Nanobody edits against a glutaredoxin domain-containing protein

The most distinctive residue at this site on the target, a glutaredoxin domain-containing protein, was a phenylalanine set beside a proline between two cysteines. The binder was a 120-residue nanobody. All structures and binding effects described here were inferred by computation, and none was observed experimentally.

Target sequence: MAKVIMYTTVTCPFCKMQKDYLNSKNIQFSEILVDENPDEAQKMIEISGQMGVPFTIITKDNGLQENILGFDKARIDAALGLANSE

Starting nanobody: QVQLVESGGGMVQPGGSLRLSCAASGFTFSDYYMSWVRRAPGKGPEWVSVIDDDGDATSYADSVEGRFTISRDNAKNTLYLQMNSLKPEDTALYYCARHEGVTSLYKAYWGQGTQVTVSS

A model of the two together, with the target as the first chain:
Amino acid sequence: MAKVIMYTTVTCPFCKMQKDYLNSKNIQFSEILVDENPDEAQKMIEISGQMGVPFTIITKDNGLQENILGFDKARIDAALGLANSE
Amino acid sequence: QVQLVESGGGMVQPGGSLRLSCAASGFTFSDYYMSWVRRAPGKGPEWVSVIDDDGDATSYADSVEGRFTISRDNAKNTLYLQMNSLKPEDTALYYCARHEGVTSLYKAYWGQGTQVTVSS
């Protein structure tokens, strides 16, 4: 089962869009709110090289990790094995 | 030339309904995520709703969830917002927005807006 970690802010439209999308597909995820957590914001910047949200880390069952910037539905679908339904 | 033209605004009593339209031209509409954004008098822009490029994923601000429905018709290059159970706090200039990206950092291209006024 893939592990999904998402860095977000409270007011981010694409963050809410991504959460709503994952919930609609019954995908479990962990959310890290960076707007009141400067240590987590710094970690996200160090990992991603930028300050934008959502930033998503998907760790697959084989240990491979996908880092996805923004609500990139096609990349999320591919990383989670959802792309073949379209 | 990229154009977004909003229409369908007007005056309505509380509890009423309106349907906004946004006619898109000058770009491949089906390639872009779209939003409705509103600006109430004396306030900054407030995101209302967002829809992905094929209409499969939608999301709403908490203040409008359950009352507003975003949709699109890619064959007609048109974005819609169905607004039900309107309240005075929904009074604003409503803009159609084309997203240039899908993070908090990307700017959006905005239309001219259509006025919605909800008054008792």

Numbering runs sequentially along each chain and follows no antibody scheme. Each variant was made from the best nanobody so far, called the parent sequence. The starting nanobody could not be placed on the target with confidence.

1. For this binder, Thr103Phe in CDR3 was predicted to hinder binding. The edit replaced a small polar side chain with an aromatic ring, but neither version had a reliable placement, so no contact could explain the decline. Thr103 stayed.

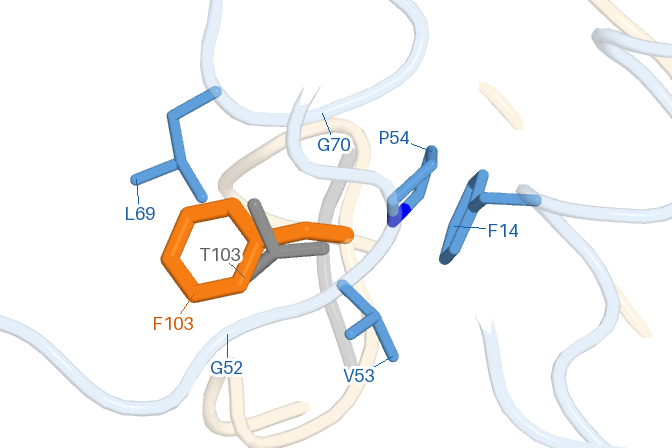
Thr103Phe, with the old side chain in gray, the new one in orange and target residues, including Phe14, Val53 and Leu69, in blue. Throughout, dashed lines are the polar contacts of just the one model drawn; only those that persist from model to model count as bonds in the text.

2. Modelled binding after Val102Tyr in CDR3 moved neither up nor down to any clear degree. The complex remained uncertain with either residue, so this said little about what the position preferred. The edit was dropped.

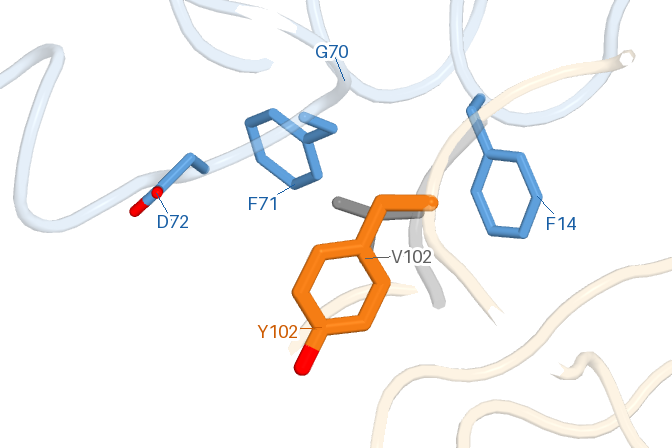
Val102Tyr with target residues Phe14, Gly70, Phe71 and Asp72.

3. Ala57Leu in CDR2 made for a far better predicted binder. The nanobody now had a well-defined placement, with Leu57 resting against the target's Tyr21, Phe71 and Lys73. Leucine probably reached a greasy patch, formed by the rings and the lysine's hydrocarbon stem, that alanine was too short to fill. This variant became the parent sequence.

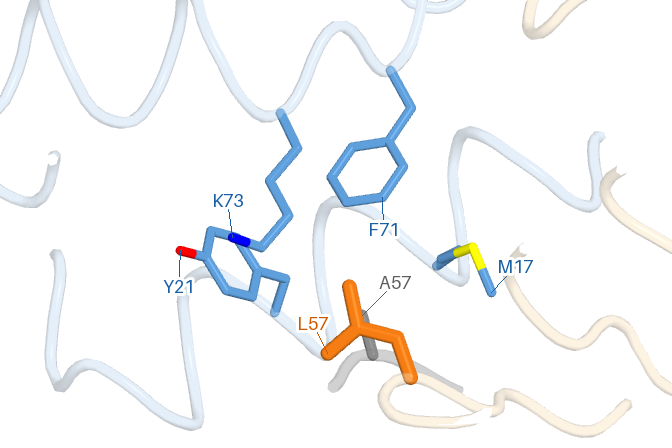
Ala57Leu with the target's Met17, Tyr21, Phe71 and Lys73.

4. With His99Pro in CDR3, the target was expected to be held about equally tightly. Proline lay against the target's Phe14 as histidine had, while the binder's Val50 shifted from the target's Pro13 to Phe14. Histidine's polar ring thus seemed dispensable, but the edit was not kept in this round.

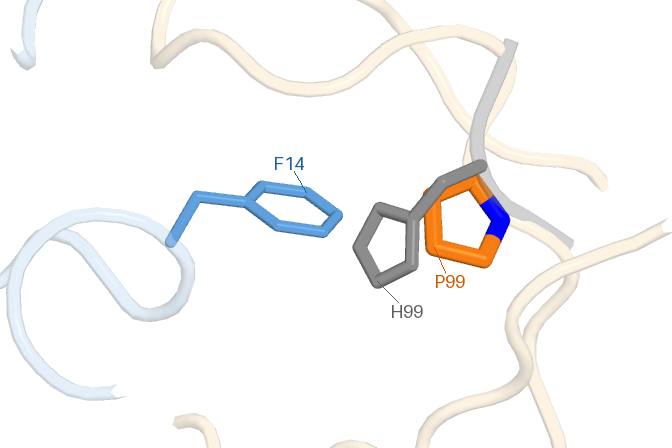
His99Pro with the target's Phe14.

5. The variant combining Ser59Arg in CDR2 and Ser104Gly in CDR3 was computed to be a far weaker binder than the parent sequence. Ser59 had touched the target's Lys16 and Met17 and hydrogen-bonded to its Asp20. Ser104 had bonded to the backbone of the target's Val53 through both backbone and side chain. Afterwards, no dependable placement remained. Arginine may have crowded or repelled Lys16, and glycine may have loosened the loop, but the effects could not be separated. Both serines stayed.

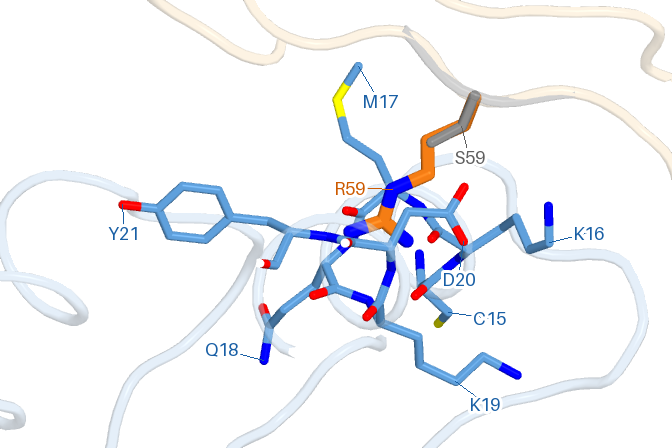
Ser59Arg, with the variant laid onto the earlier design's pose, among target residues including Lys16, Met17 and Asp20.

6. The variant with Val50Thr in CDR2 and His99Asn performed far worse than the parent sequence in the prediction. Val50 had covered the target's Pro13 and Met17, and His99 its Phe14, whereas the new complex was too uncertain to read. Both edits put small polar groups against a nonpolar surface, a plausible cost, though neither could be blamed individually. Both were discarded.

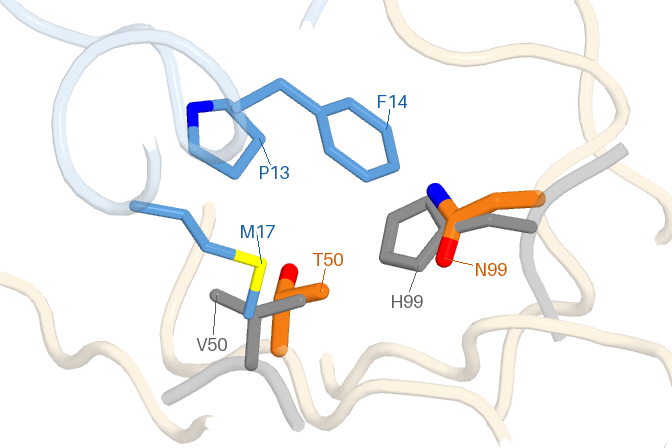
Val50Thr and His99Asn with target residues Pro13, Phe14 and Met17.

7. Val102Pro was predicted to hinder binding severely. Valine had nestled against the target's Phe14, Gly70 and Phe71 and made a backbone-to-backbone hydrogen bond with Phe71. With proline, the nanobody lost its defined placement. Proline lacks an amide hydrogen and restricts the chain's shape, either of which could have disrupted that pairing. The parent sequence stood.

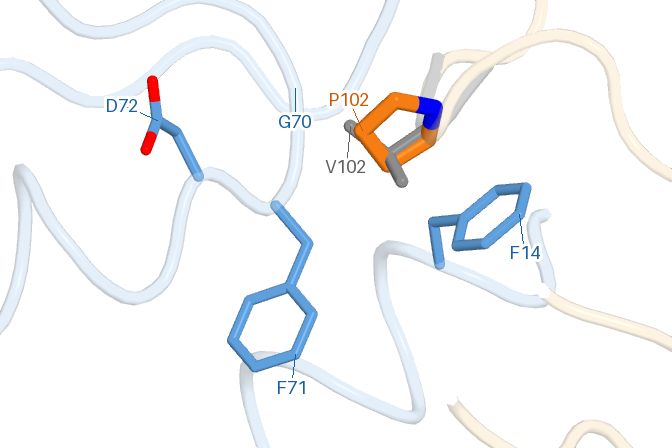
Val102Pro with the target's Phe14, Gly70, Phe71 and Asp72.

8. Modelled binding after Val102Gly moved sharply downward, and the placement again became unreliable. Glycine could in principle still have paired with the backbone of the target's Phe71, so the result suggested that a side chain mattered too, for packing or for steadying the loop. The edit was rejected.

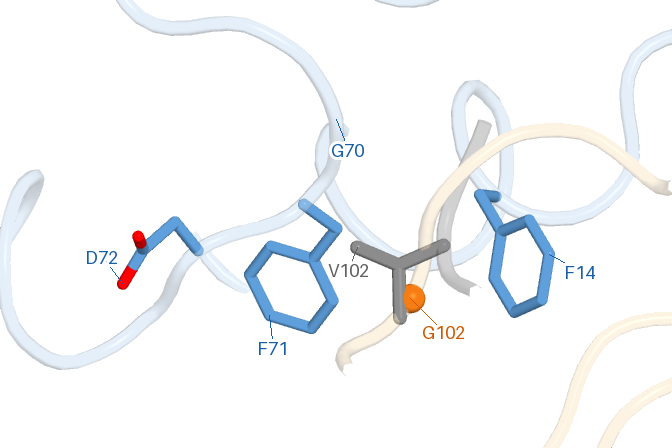
Val102Gly alongside target residues Phe14, Gly70, Phe71 and Asp72.

9. Val50Ile made for an essentially unchanged binder in the prediction. Valine had contacted the target's Pro13 and Met17, and isoleucine contacted its Phe14 and Met17. The extra carbon apparently fitted but only exchanged one nonpolar neighbour for another. Val50 was retained.

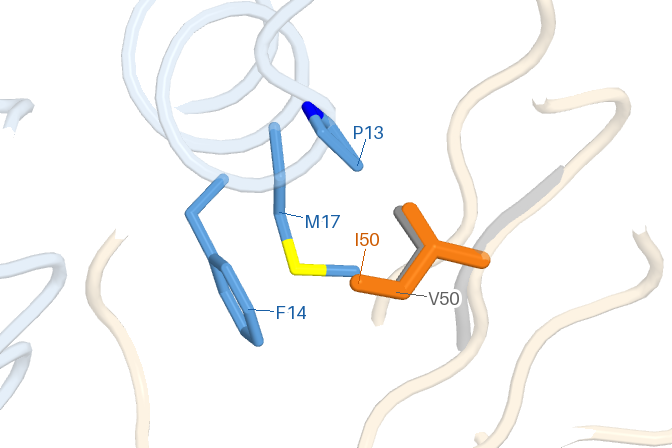
Val50Ile with the target's Pro13, Phe14 and Met17.

10. With Thr58Tyr in CDR2, the expected hold on the target was about as tight as before. Threonine and tyrosine alike only grazed the target's Met17 and Asp20, so the larger ring seemed to find nothing more to rest on. The edit was not carried forward.

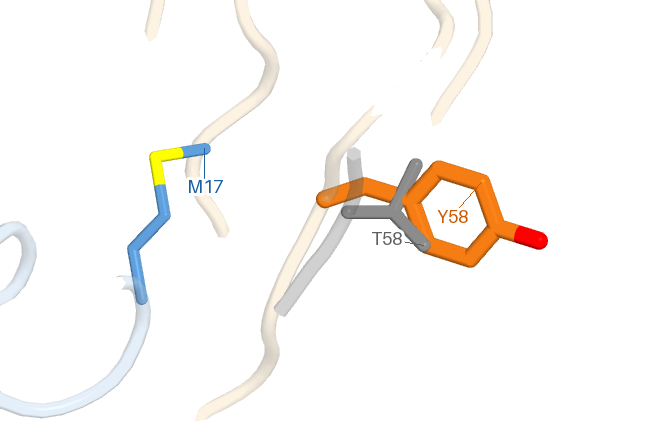
Thr58Tyr with the target's Met17.

11. The variant pairing His99Pro with Val102Arg was a stronger predicted binder than the parent sequence. Pro99 kept the contact with the target's Phe14. Arg102 preserved valine's packing against the target's Phe14 and Phe71 and its backbone pairing, gave up Gly70, and added a side-chain hydrogen bond to the Phe71 backbone. The binder's Val50 lost touch with the target's Pro13. Since His99Pro alone had been neutral, arginine was the likely source of the gain, though it may have needed the proline. Both edits entered the parent sequence.

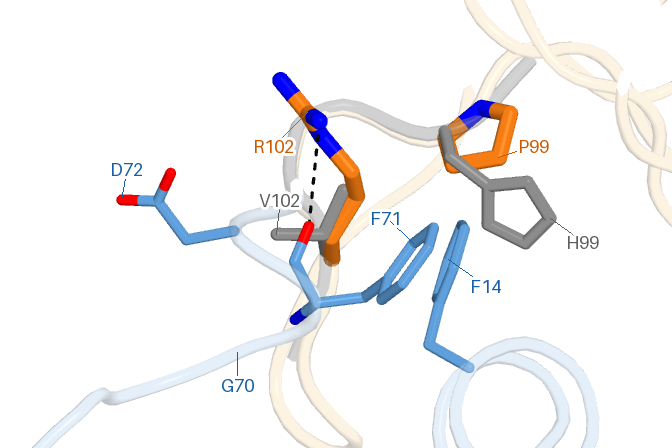
Val102Arg and His99Pro with target residues Phe14, Gly70, Phe71 and Asp72.

12. The Arg102Ser variant was computed to perform worse than the parent sequence. Serine made the same kinds of contact with the target's Phe14 and Phe71, hydrogen bonds included, so the contacts did not explain the loss. Arginine's longer chain may simply have covered more surface. Arg102 stayed.

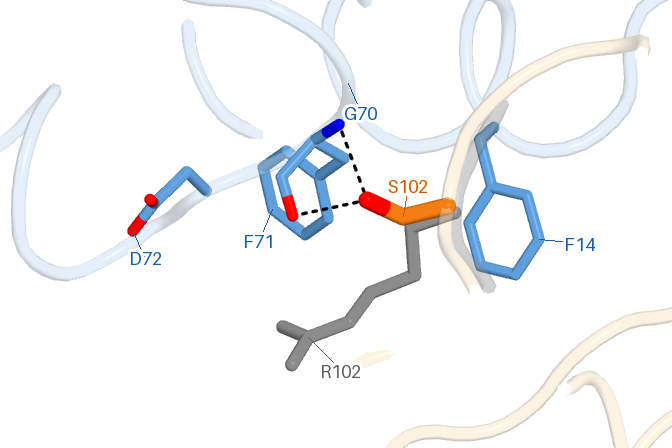
Arg102Ser with the target's Phe14, Gly70, Phe71 and Asp72.

13. Leu105Phe in CDR3 was predicted to hinder binding greatly. Leucine had lain against the target's Met51 and Gly52. Phenylalanine lost that packing and instead made a backbone hydrogen bond with the target's Val53. Elsewhere, the binder's Val50 regained the target's Pro13, but Leu57 and Ser59 of the binder drew away from the target's Tyr21 and Lys16, respectively. The bulky ring may have shifted the whole nanobody, and the edit was dropped.

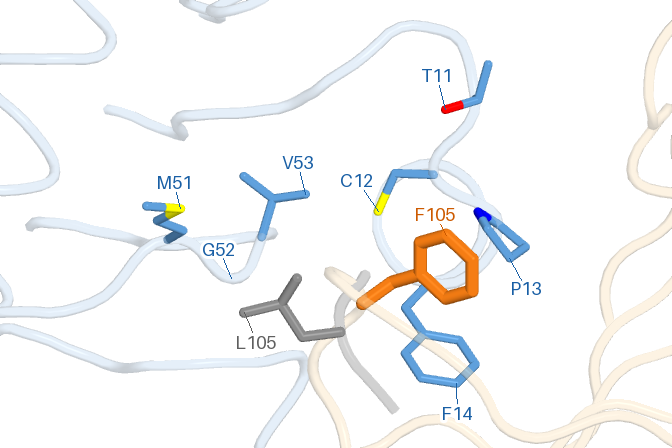
Leu105Phe among target residues including Met51, Gly52 and Val53.

14. Modelled binding after Ser59Glu fell steeply. Glutamate still touched the target's Lys16 and Met17 and formed a salt bridge with Lys16, as did the binder's Asp62. However, serine's hydrogen bond to the target's Asp20 was gone, and a negative charge now sat close to that aspartate. The repulsion and the lost bond probably outweighed the new salt bridges, which often contribute little at a protein surface. Ser59 was retained.

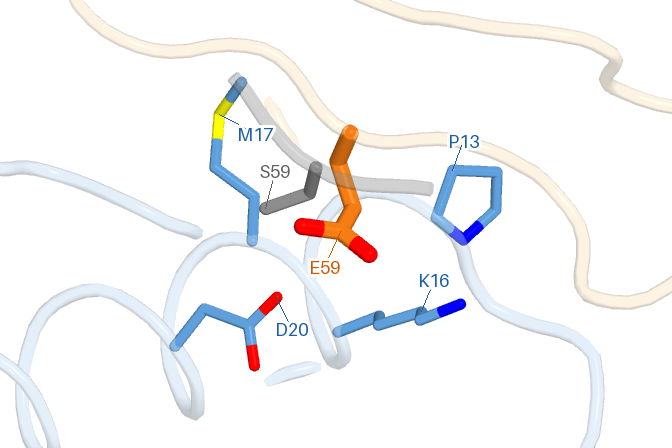
Ser59Glu with target residues Pro13, Lys16, Met17 and Asp20.

15. Arg102Pro made for a worse predicted binder. Proline touched only the target's Gly70, losing arginine's packing against Phe14 and Phe71 and its hydrogen bonding to Phe71. The binder's Thr103 picked up the target's Gly52 and Val53, which suggested a rearranged loop that did not fully compensate. The parent sequence was unchanged.

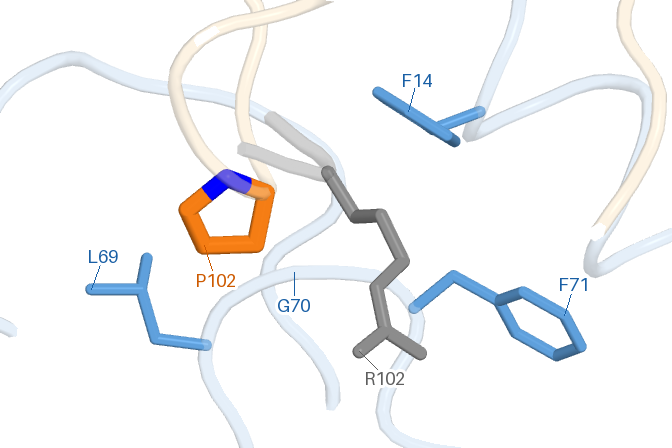
Arg102Pro with the target's Phe14, Leu69, Gly70 and Phe71.

16. With Ser59Ile and Arg102Met together, the target was expected to be held far more weakly. Ile59 added contact with the target's Pro13 but could not hydrogen-bond to its Asp20. Met102 kept arginine's packing and backbone pairing but lacked the side-chain bond to the target's Phe71. The binder's Tyr33, Trp47 and Leu57 also lost the target's Phe14, Lys16 and Lys73, respectively. Removing polar anchors may have unsettled the interface, though each edit's share was unknown. Neither was kept.

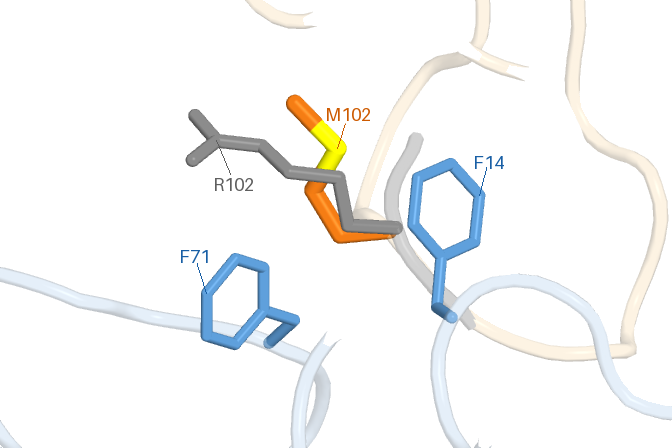
Arg102Met with target residues Phe14 and Phe71.

17. The Tyr106Asp variant, edited in CDR3, was computed to be a far stronger binder than the parent sequence. Neither residue made a consistent contact with the target, so direct interactions did not account for the gain. An effect on the loop's shape or the binder's overall charge was possible but untested. Asp106 joined the parent sequence.

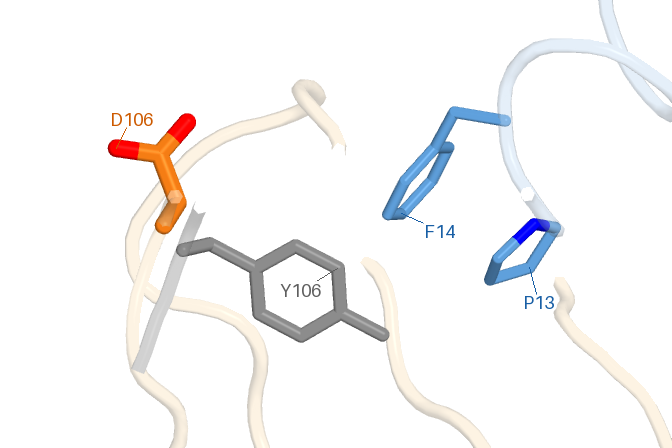
Tyr106Asp with the target's Pro13 and Phe14.

18. The Tyr33Ser variant, edited in CDR1, performed far worse than the parent sequence in the prediction. Tyrosine had spanned the target's Phe14, Met17 and Phe71, whereas serine reached only Phe14. The binder's Trp47, Val50 and Leu57 gained contacts with the target's Thr11, Pro13 and Met17, respectively, but these apparently could not replace a broad ring in the middle of the nonpolar patch. Tyr33 stayed.

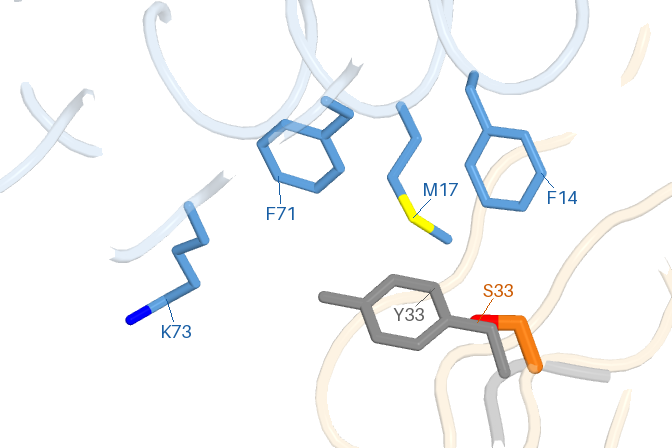
Tyr33Ser with target residues Phe14, Met17, Phe71 and Lys73.

19. Arg102Trp together with Leu105Thr was predicted to hinder binding severely. Tryptophan lay against the target's Phe14, Gly70 and Phe71 and kept the backbone pairing, but lost arginine's side-chain hydrogen bond. Thr105 held on to the target's Gly52 but not Met51, and the binder's Ser104 stopped packing against the target's Val53. Either edit, or both, could have been responsible, and neither was adopted.

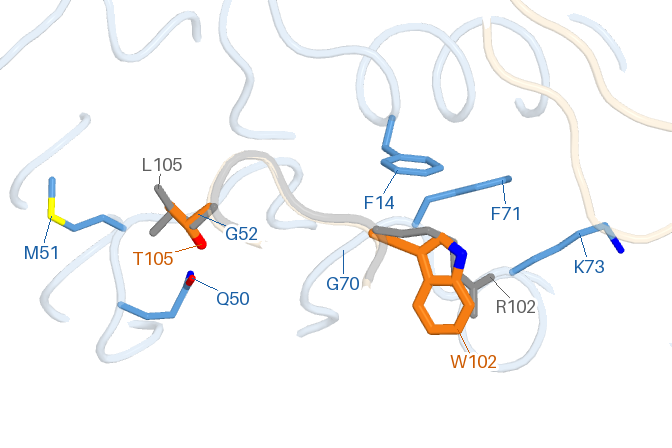
Arg102Trp and Leu105Thr among target residues including Phe14, Met51, Gly52, Gly70 and Phe71.

The best design overall was variant 17, which carried Ala57Leu, His99Pro, Val102Arg and Tyr106Asp. It was predicted to bind far better than the starting nanobody, and its interface was modelled with confidence.

Final sequence: QVQLVESGGGMVQPGGSLRLSCAASGFTFSDYYMSWVRRAPGKGPEWVSVIDDDGDLTSYADSVEGRFTISRDNAKNTLYLQMNSLKPEDTALYYCARPEGRTSLDKAYWGQGTQVTVSS

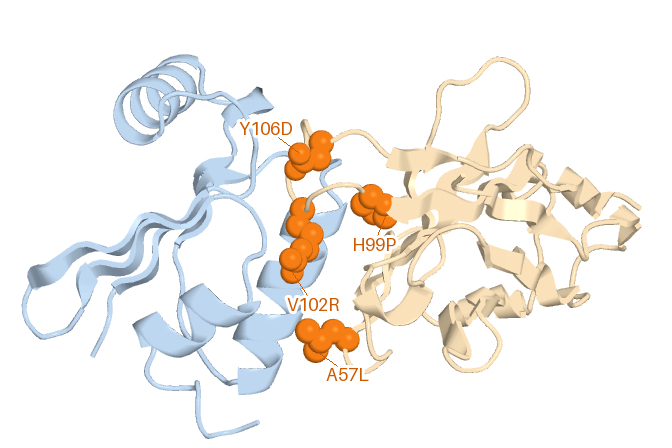
The whole final complex, with the target in pale blue, the binder in pale orange and the side chains that differ from the start as orange spheres.

The predictions favored a binder that covered the target's nonpolar surface around Phe14, Met17, Tyr21 and Phe71. On the nanobody, that meant an aromatic ring at position 33 and a leucine-sized hydrophobic side chain at 57. Valine or isoleucine served at 50, and histidine or proline at 99. Leucine at 105 suited the target's Met51 and Gly52, while the binder's Thr103 rested against the target's Leu69.

They also favored specific polar contacts around that surface. The binder's small Ser59 offered a hydroxyl to the target's Asp20, and its Arg102 engaged the target's Phe71 through both backbone and side chain. The binder's Ser104 did likewise with the target's Val53, although it was never edited alone. In the nanobody framework, Trp47 packed against the target's Pro13 and Lys16, and that lysine also met the binder's Tyr60 backbone and formed a salt bridge with its Glu65, but none of these positions was varied. Aspartate was strongly preferred to tyrosine at 106, for reasons the contacts did not reveal.

The predictions argued against proline, glycine or serine at binder position 102, glutamate at 59, phenylalanine at 105 and serine at 33. Less certainly, because the edits came in pairs, they also disfavored bulky residues at 59 and small polar ones at 50, 99 and 105. Where a new salt bridge or hydrogen bond came at the expense of the fit at 59 or 105, predicted binding suffered.